The binder covered a largely helical surface of the Caenorhabditis elegans mesencephalic astrocyte-derived neurotrophic factor homolog, spanning an aromatic patch, an adjoining loop and a region rich in lysine and arginine. All structures and outcomes here were predicted by computation, and none was checked in the lab.

Target sequence: AAPQCEVCKKVLDDVMAKVPAGDKSKPDAIGKVIREHCETTRNKENKFCFYIGALPESATSIMNEVTKPLSWSMPTEKVCLEKLKGKDAQICELKYDKPLDWKTIDLKKMRVKELKNILGEWGEVCKGCTEKAELIKRIEELKPKYVKEEL

Starting minibinder, 93 residues: SKEEEKEDRRKVLEKIIEFAKKNKNLDPKIKIKIKILIILVGLYAAANDDKEEKILEKIIKELLKELMQLGERLGDTKVVNFMKRVVADLFKI

Folding the sequences together gives this model.
């Protein structure tokens, strides 16, 4: 089973790996790294960034509730479960999508937003796509690059 | 597709209406803004014109921002967190 608060833990682990050793006790320095990291997040990780107030679009912020315990060297999982879950339950409800079963899926039956999400997870775009069929065609073209068949 | 987007918007509208029903003792300024939000999101879910959608989207984003900031000032975290969810669901953050 996936661990609790998996998106929160993943993002904060990535952030703390980027924070210079001399800055790991400084909440403001950690916060700067969080905001810089959040500039490149997508999908669920971007939503996590939105919820904690790390995006320009965020109207409110709980960044102090993130940076202070991290500056005390609290493990990221504990920060997520003990400091953030109680402030906004939606943070720990974020989960990564399950891997698609490429052997059985029918792209034609998927929603357009799900098709765009596939491309987004790969870091790909479908320039000029106006039709669902164009999204499907682009996904099929890229499938060999990103999807590995199991034996 | 446009139909999938409209259905998603209607589902969010239902959540906002349910929130309003469950939370009758909110600050009067918040209650008024939620009533306005319900009207605007209803129009947004029913919109067929791209220009209308863009105008409504901008107005709704501004109102949601106001609701979150007012909730924060009043210490009402339930309002703040709910409206964050509305932004994320309506605008696919």
């Amino acid at each position: 089973a996936a661990p609790q608060c998996e998106v929160c833990k993943k993002v904060l682990d990535d952030v703390m790996a980027k924070v210079p050793a001399g800055d790991k006790s400084k909440p403001d320095a950690i916060g700067k790294v969080i905001r810089e990291h959040c500039e490149t997040t997508r999908n669920k990780e971007n939503k996590f960034c939105f919820y904690i107030g790390a995006l320009p679009e965020s109207a409110t912020s709980i960044m102090n509730e993130v940076t202070k315990p991290l500056s005390w060297s609290m493990p990221t999982e504990k920060v997520c479960l003990e400091k953030l879950k109680g402030k906004d339950a939606q943070i720990c409800e974020l989960k990564y999508d399950k891997p698609l079963d490429w052997k059985t899926i029918d792209l034609k039956k998927m929603r357009v937003k799900e098709l765009k999400n596939i491309l987004g997870e790969w870091g790909e775009v479908c320039k000029g796509c106006t039709e669902k069929a164009e999204l499907i065609k682009r996904i099929e073209e890229l499938k060999p690059k990103y999807v590995k068949e199991e034996l | 597709s446009k139909e999938e987007e409209k259905e998603d918007r209607r589902k969010v509208l239902e959540k906002i209406i349910e929130f309003a029903k469950k939370n009758k003792n909110l600050d009067p300024k918040i209650k008024i803004k939620i009533k306005i939000l319900i009207i605007l999101v209803g129009l947004y879910a029913a919109a067929n014109d791209d220009k209308e959608e863009k105008i409504l989207e901008k107005i709704i984003k501004e109102l949601l921002k106001e609701l979150m900031q007012l909730g924060e000032r009043l210490g009402d975290t339930k309002v703040v967190n709910f409206m964050k969810r509305v932004v994320a669901d309506l605008f696919k953050i």

At the start, E4 and D8 on the binder's first helix faced the basic region around target R111. Helix 3 lay against target A59 and T60, while helix 4 ran past target F50, Y51 and D88. Each mutant was compared with the parent sequence, meaning the best design up to that point.

## Mutant 1: V87->Y and I93->N

Together, V87->Y and I93->N gave a large predicted gain. On helix 4, tyrosine kept valine's contact with target F50 and also reached E57. The terminal isoleucine had rested against target F50, whereas asparagine only grazed N43, K113 and N117. Binder K92 gained a hydrogen bond to target N46 and a salt bridge with E57. An aromatic ring may have covered this patch better, but neither change was isolated. Both were carried forward.

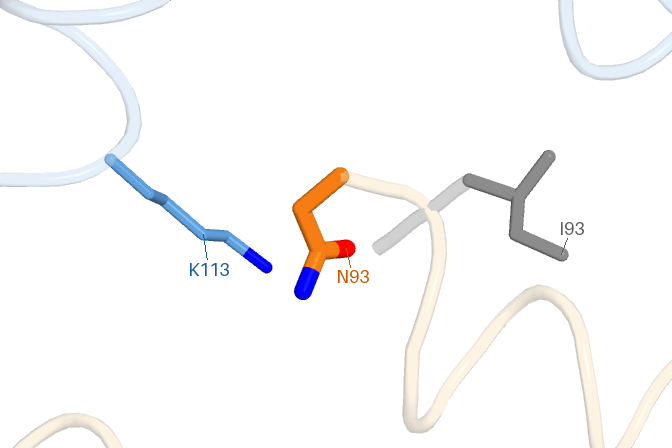
I93->N near target K113, with the old binder laid onto the new pose, the old side chain gray, the new one orange and the target blue. Only one of the repeated predictions is pictured each time, with dashes for its possible hydrogen bonds; a bond that most other predictions lack is treated as absent in the text.

## Mutant 2: D8->W and N81->R

The mutant carrying D8->W and N81->R ranked far lower than the parent sequence. On helix 1, aspartate had formed salt bridges with target R111 and K113, and tryptophan found no lasting partner. On helix 4, arginine preserved asparagine's contacts with target K87, D88 and Q90. The lost charge pairing looked the likelier cause, although either change could have contributed.

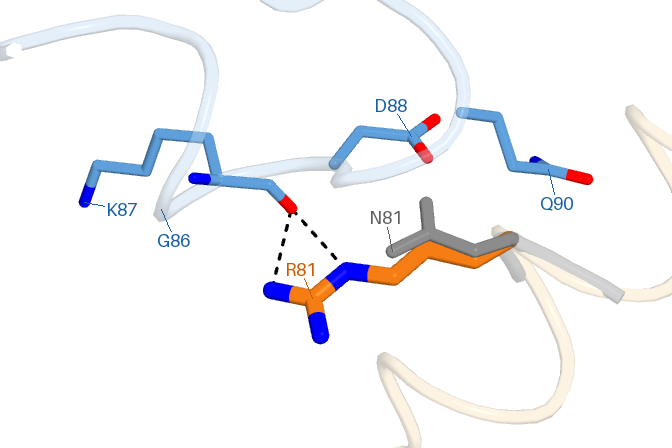
N81->R beside target G86, K87, D88 and Q90.

## Mutant 3: K92->L

K92->L came out slightly ahead in the prediction and was kept. In the binder's tail, leucine gave up lysine's hydrogen bond to target N46 and salt bridge with E57, but stayed against K47 and F50. Binder A88 also gained contact with target K47. Exposed polar interactions compete with water, so a nonpolar neighbour for the aromatic ring may have been worth a little more.

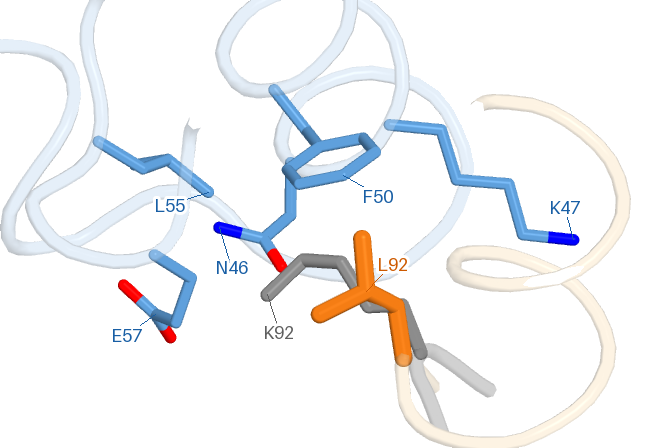
K92->L among target N46, K47, F50, L55 and E57.

## Mutant 4: K2->T

With K2->T, the design was predicted to bind better, and it became the parent sequence. Lysine in the N-terminal loop had made no steady contact, while threonine settled against target V112 and E131. Binder E4 and E5 also met target V112, and E4 traded its contacts with target R111 for a salt bridge with K132. A short, uncharged residue probably fitted more easily beside this basic region.

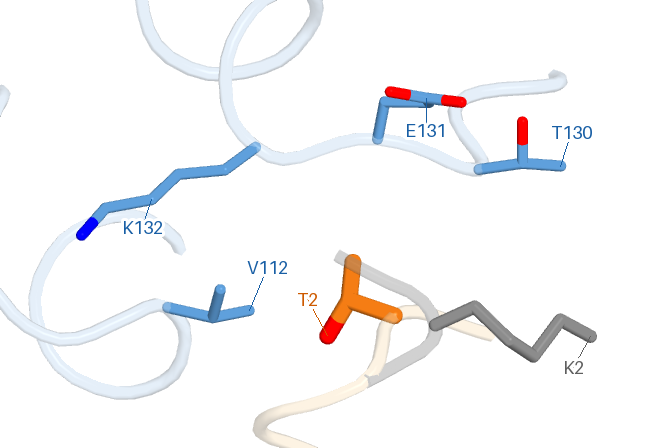
K2->T with target V112, T130, E131 and K132, the old binder laid onto the new pose.

## Mutant 5: N81->L and L92->M

The predicted effect of N81->L with L92->M was negative. Leucine at binder position 81 still touched target D88 and kept the main-chain hydrogen bond to Q90, but lost the bond to the backbone of target K87. In the tail, methionine retained target K47 and F50 and added N46. That extra reach did not bring a net benefit, and the pairing left each change's share unclear.

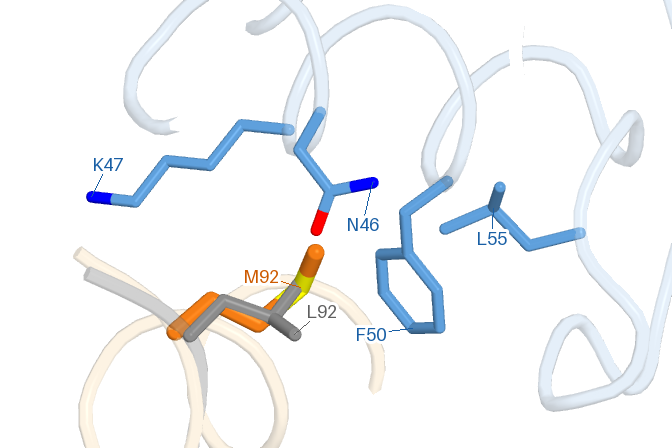
L92->M next to target N46, K47, F50 and L55.

## Mutant 6: N81->L

On its own, N81->L probably ranked lower, and it was not kept. The hydrogen bond to the backbone of target K87 again disappeared, while contacts with D88 and Q90 survived. Leucine is close to asparagine in size but has no amide, so the missing bond was a plausible explanation for this uncertain result.

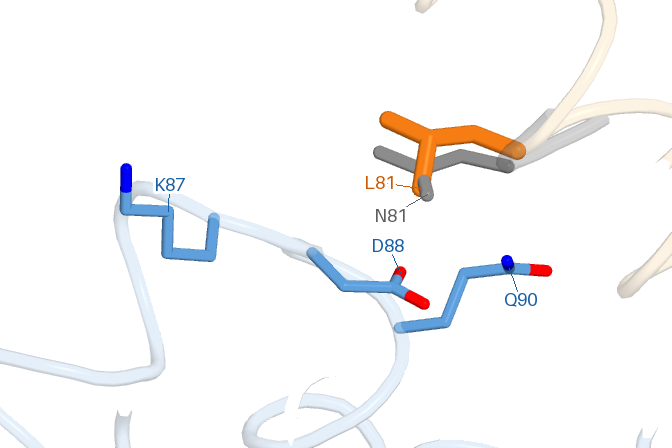
N81->L facing target K87, D88 and Q90.

## Mutant 7: D8->Y and E72->G

Combining D8->Y with E72->G produced a predicted loss. Binder D8 had paired with target R111, and E72 on helix 3 had leaned on target T60. Neither replacement held a contact, and binder T2 also left target V112 and E131. Removing the salt bridge could have hurt, as could placing a flexible glycine in a helix.

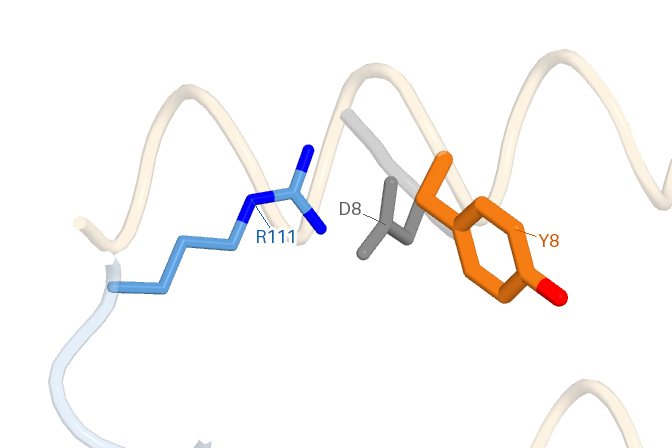
D8->Y near target R111.

## Mutant 8: Q69->F

Q69->F ranked about level with the parent sequence, which stayed in place. Phenylalanine on helix 3 touched target A59 just as glutamine had, and binder A88 picked up target K47. The small target alanine apparently offered an aromatic ring little extra to work with.

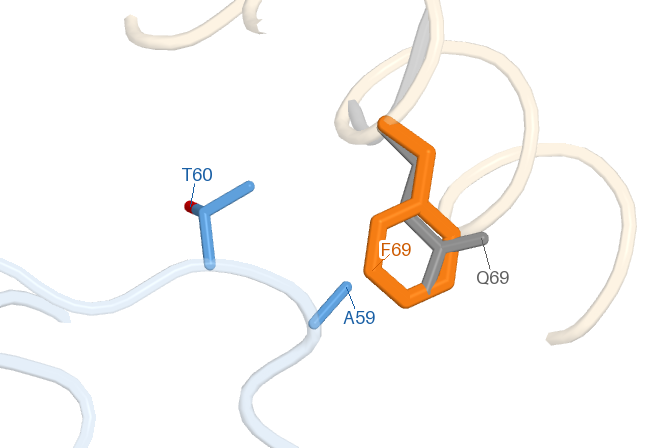
Q69->F beside target A59 and T60.

## Mutant 9: Y87->D

With Y87->D, the binder was predicted to bind far worse. Tyrosine had lain against target F50 and E57, but aspartate made no stable contact, and the binder adopted a different pose. A short carboxylate would cover the aromatic surface poorly and could repel the glutamate, which suggested that this position helped set the whole binding arrangement.

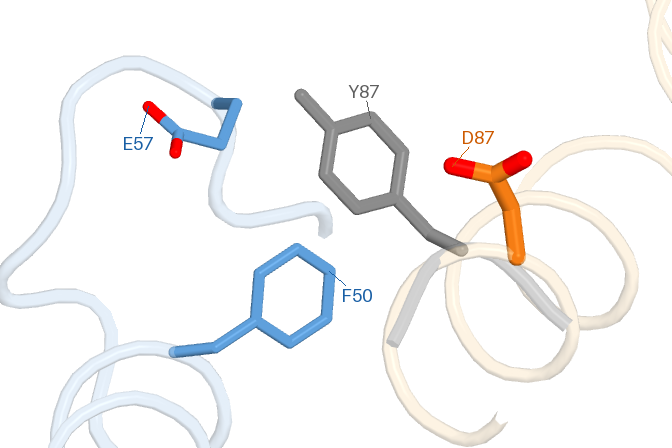
Y87->D with target F50 and E57.

## Mutant 10: T2->E and N81->R

T2->E plus N81->R came out behind in the prediction. Glutamate lost threonine's contacts with target V112 and E131, and binder E4 and E5 slipped off target V112. Arginine at binder position 81 engaged target Q90 but, this time, neither K87 nor D88. Both ends of the interface were disturbed, so the loss could not be assigned to one change.

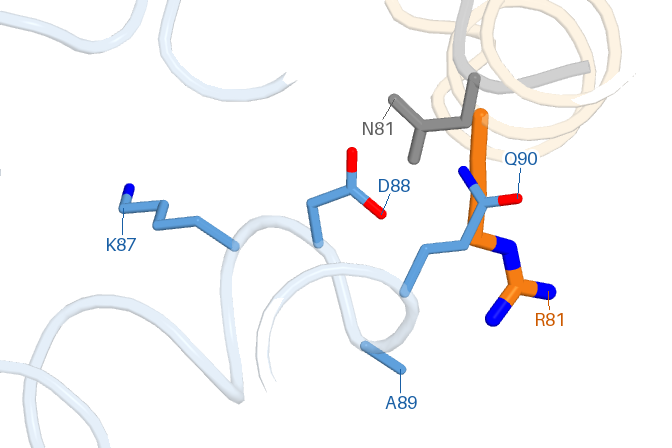
N81->R alongside target K87, D88, A89 and Q90.

## Mutant 11: T2->R

The single change T2->R ranked lower. Like the original lysine, arginine found no steady partner where threonine had met target V112 and E131. The salt bridges from binder E4 to target K132 and from binder E5 to target K116 also vanished. A long, positive side chain again seemed poorly suited to this basic neighbourhood.

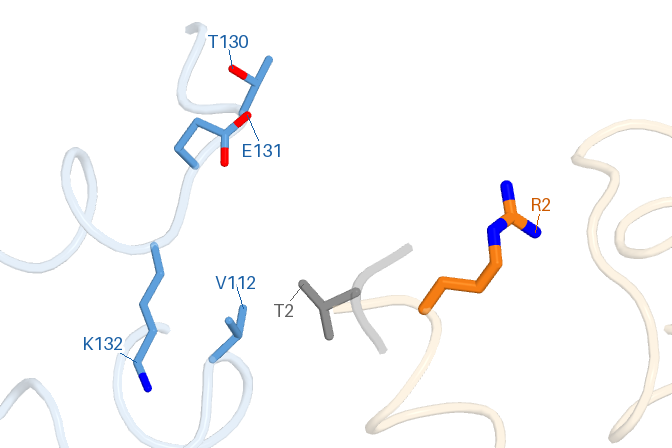
T2->R near target V112, T130, E131 and K132.

## Mutant 12: Y87->L

Y87->L led to a predicted loss, though a smaller one than aspartate had caused. Leucine maintained contact with target F50 but did not reach E57, much like the starting valine. Nonpolar character therefore appeared to do part of the job, with tyrosine's longer, aromatic side chain supplying the rest.

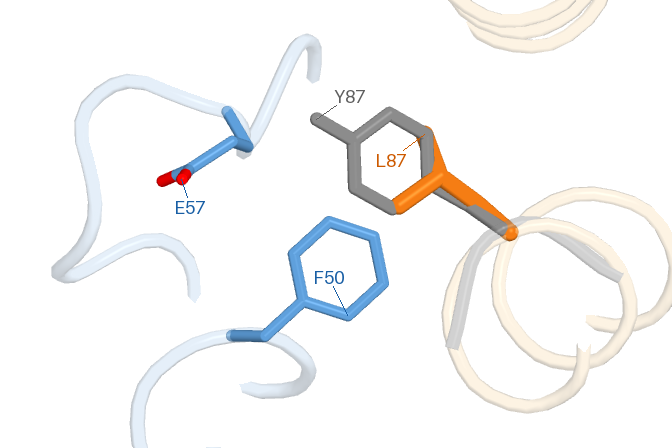
Y87->L with target F50 and E57.

## Mutant 13: N93->F

For N93->F, the predicted effect was negative. The terminal asparagine had hydrogen-bonded to target N43 and touched K116. Phenylalanine lay against target N43, K116 and N117 without that bond, and binder T2, E4 and E5 each lost contact with target E131 or V112. This polar site seemed to reward hydrogen bonding more than nonpolar bulk.

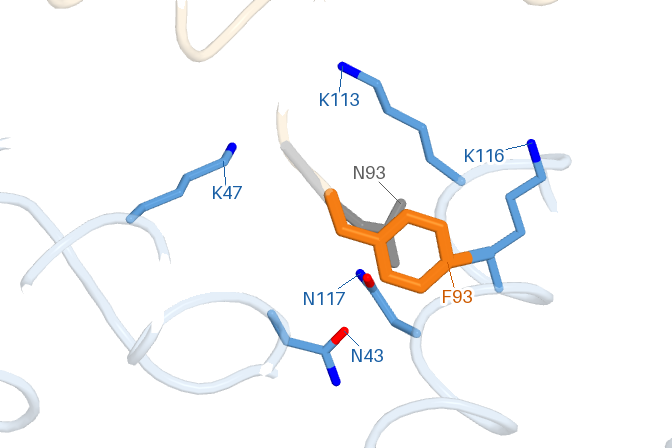
N93->F among target N43, K47, K113, K116 and N117.

## Mutant 14: T2->S and K51->D

T2->S with K51->D left the prediction essentially unchanged, and the parent sequence was retained. Serine only brushed target V112, where threonine had contacted both V112 and E131. Binder position 51, on helix 3, had no steady target contact before or after. Unless the changes offset each other, being small and uncharged may have mattered more at binder position 2 than threonine's exact contacts.

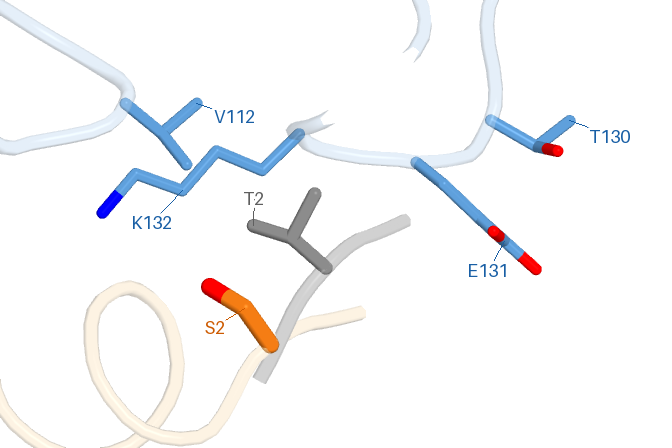
T2->S beside target V112, T130, E131 and K132.

## Mutant 15: D8->S

The D8->S mutant was predicted to bind worse. Serine lost the salt bridge with target R111 and made no replacement contact, while binder T2 came away from target V112 and E131. Because this change was small and made alone, it pointed to the missing negative charge as a problem shared with the earlier tryptophan and tyrosine mutants.

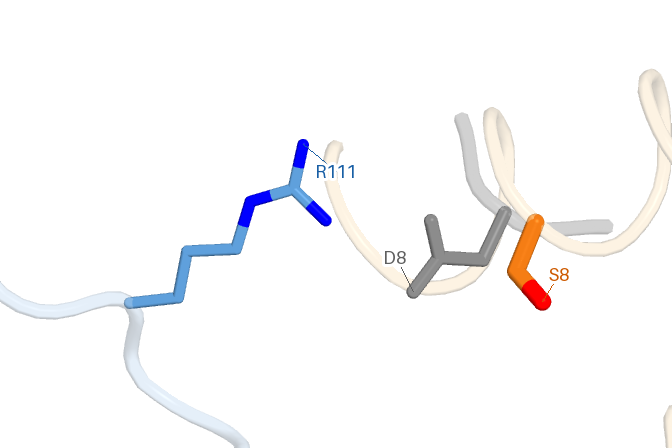
D8->S near target R111.

## Mutant 16: K65->Q

K65->Q had a roughly neutral predicted effect and was not carried forward. Lysine on helix 3 had rested against target E57 and A59. Glutamine stayed on target A59 and hydrogen-bonded to the backbone of E57, so one long polar side chain apparently stood in for another.

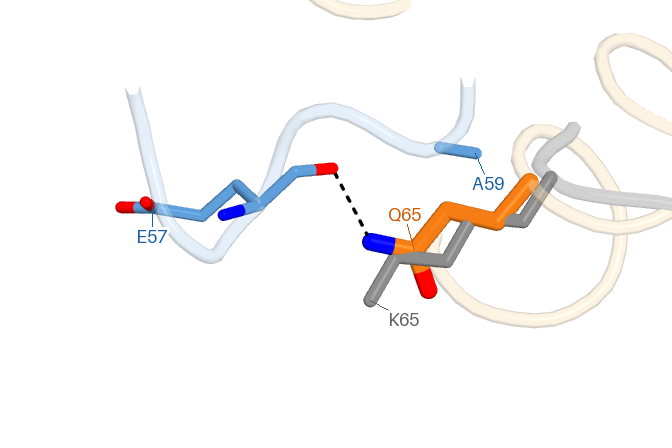
K65->Q next to target E57 and A59.

## The final design and what the predictions favored

Mutant 4 was the best design overall and ranked far higher than the start. It carried K2->T, V87->Y, K92->L and I93->N.

Final sequence: STEEEKEDRRKVLEKIIEFAKKNKNLDPKIKIKIKILIILVGLYAAANDDKEEKILEKIIKELLKELMQLGERLGDTKVVNFMKRVYADLFLN

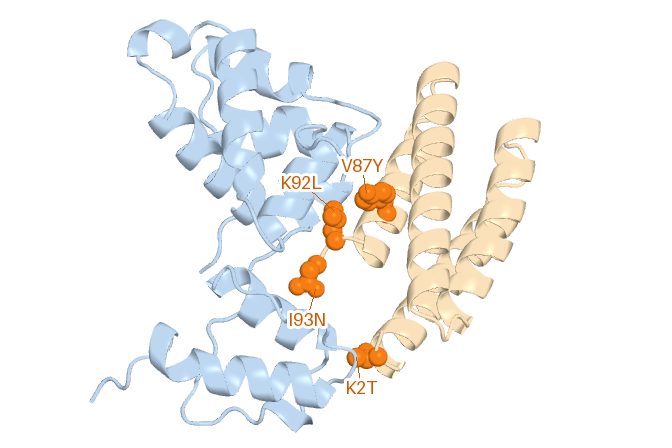
The whole final complex, with the target pale blue, the binder pale orange and the side chains that differ from the start as orange spheres.

Around target F50, the predictions favored tyrosine at binder position 87, where it also reached target E57, and slightly preferred leucine to lysine at binder position 92. Nearby polar sites suited asparagine, at binder position 93 for its hydrogen bond to target N43 and, less certainly, at binder position 81 for its bond to the backbone of target K87.

At the basic region, they favored aspartate at binder position 8 opposite target R111, and a small, uncharged residue at binder position 2. Binder E4 and E5 supplied further salt bridges, as did binder K84 with target D88, although these positions were never varied. Binder positions 65 and 69 tolerated the changes tried.

The choices to avoid, according to the predictions, were aspartate above all at binder position 87, a smaller aliphatic residue there, loss of the negative charge at position 8, long basic side chains at position 2 and a bulky aromatic ring at position 93.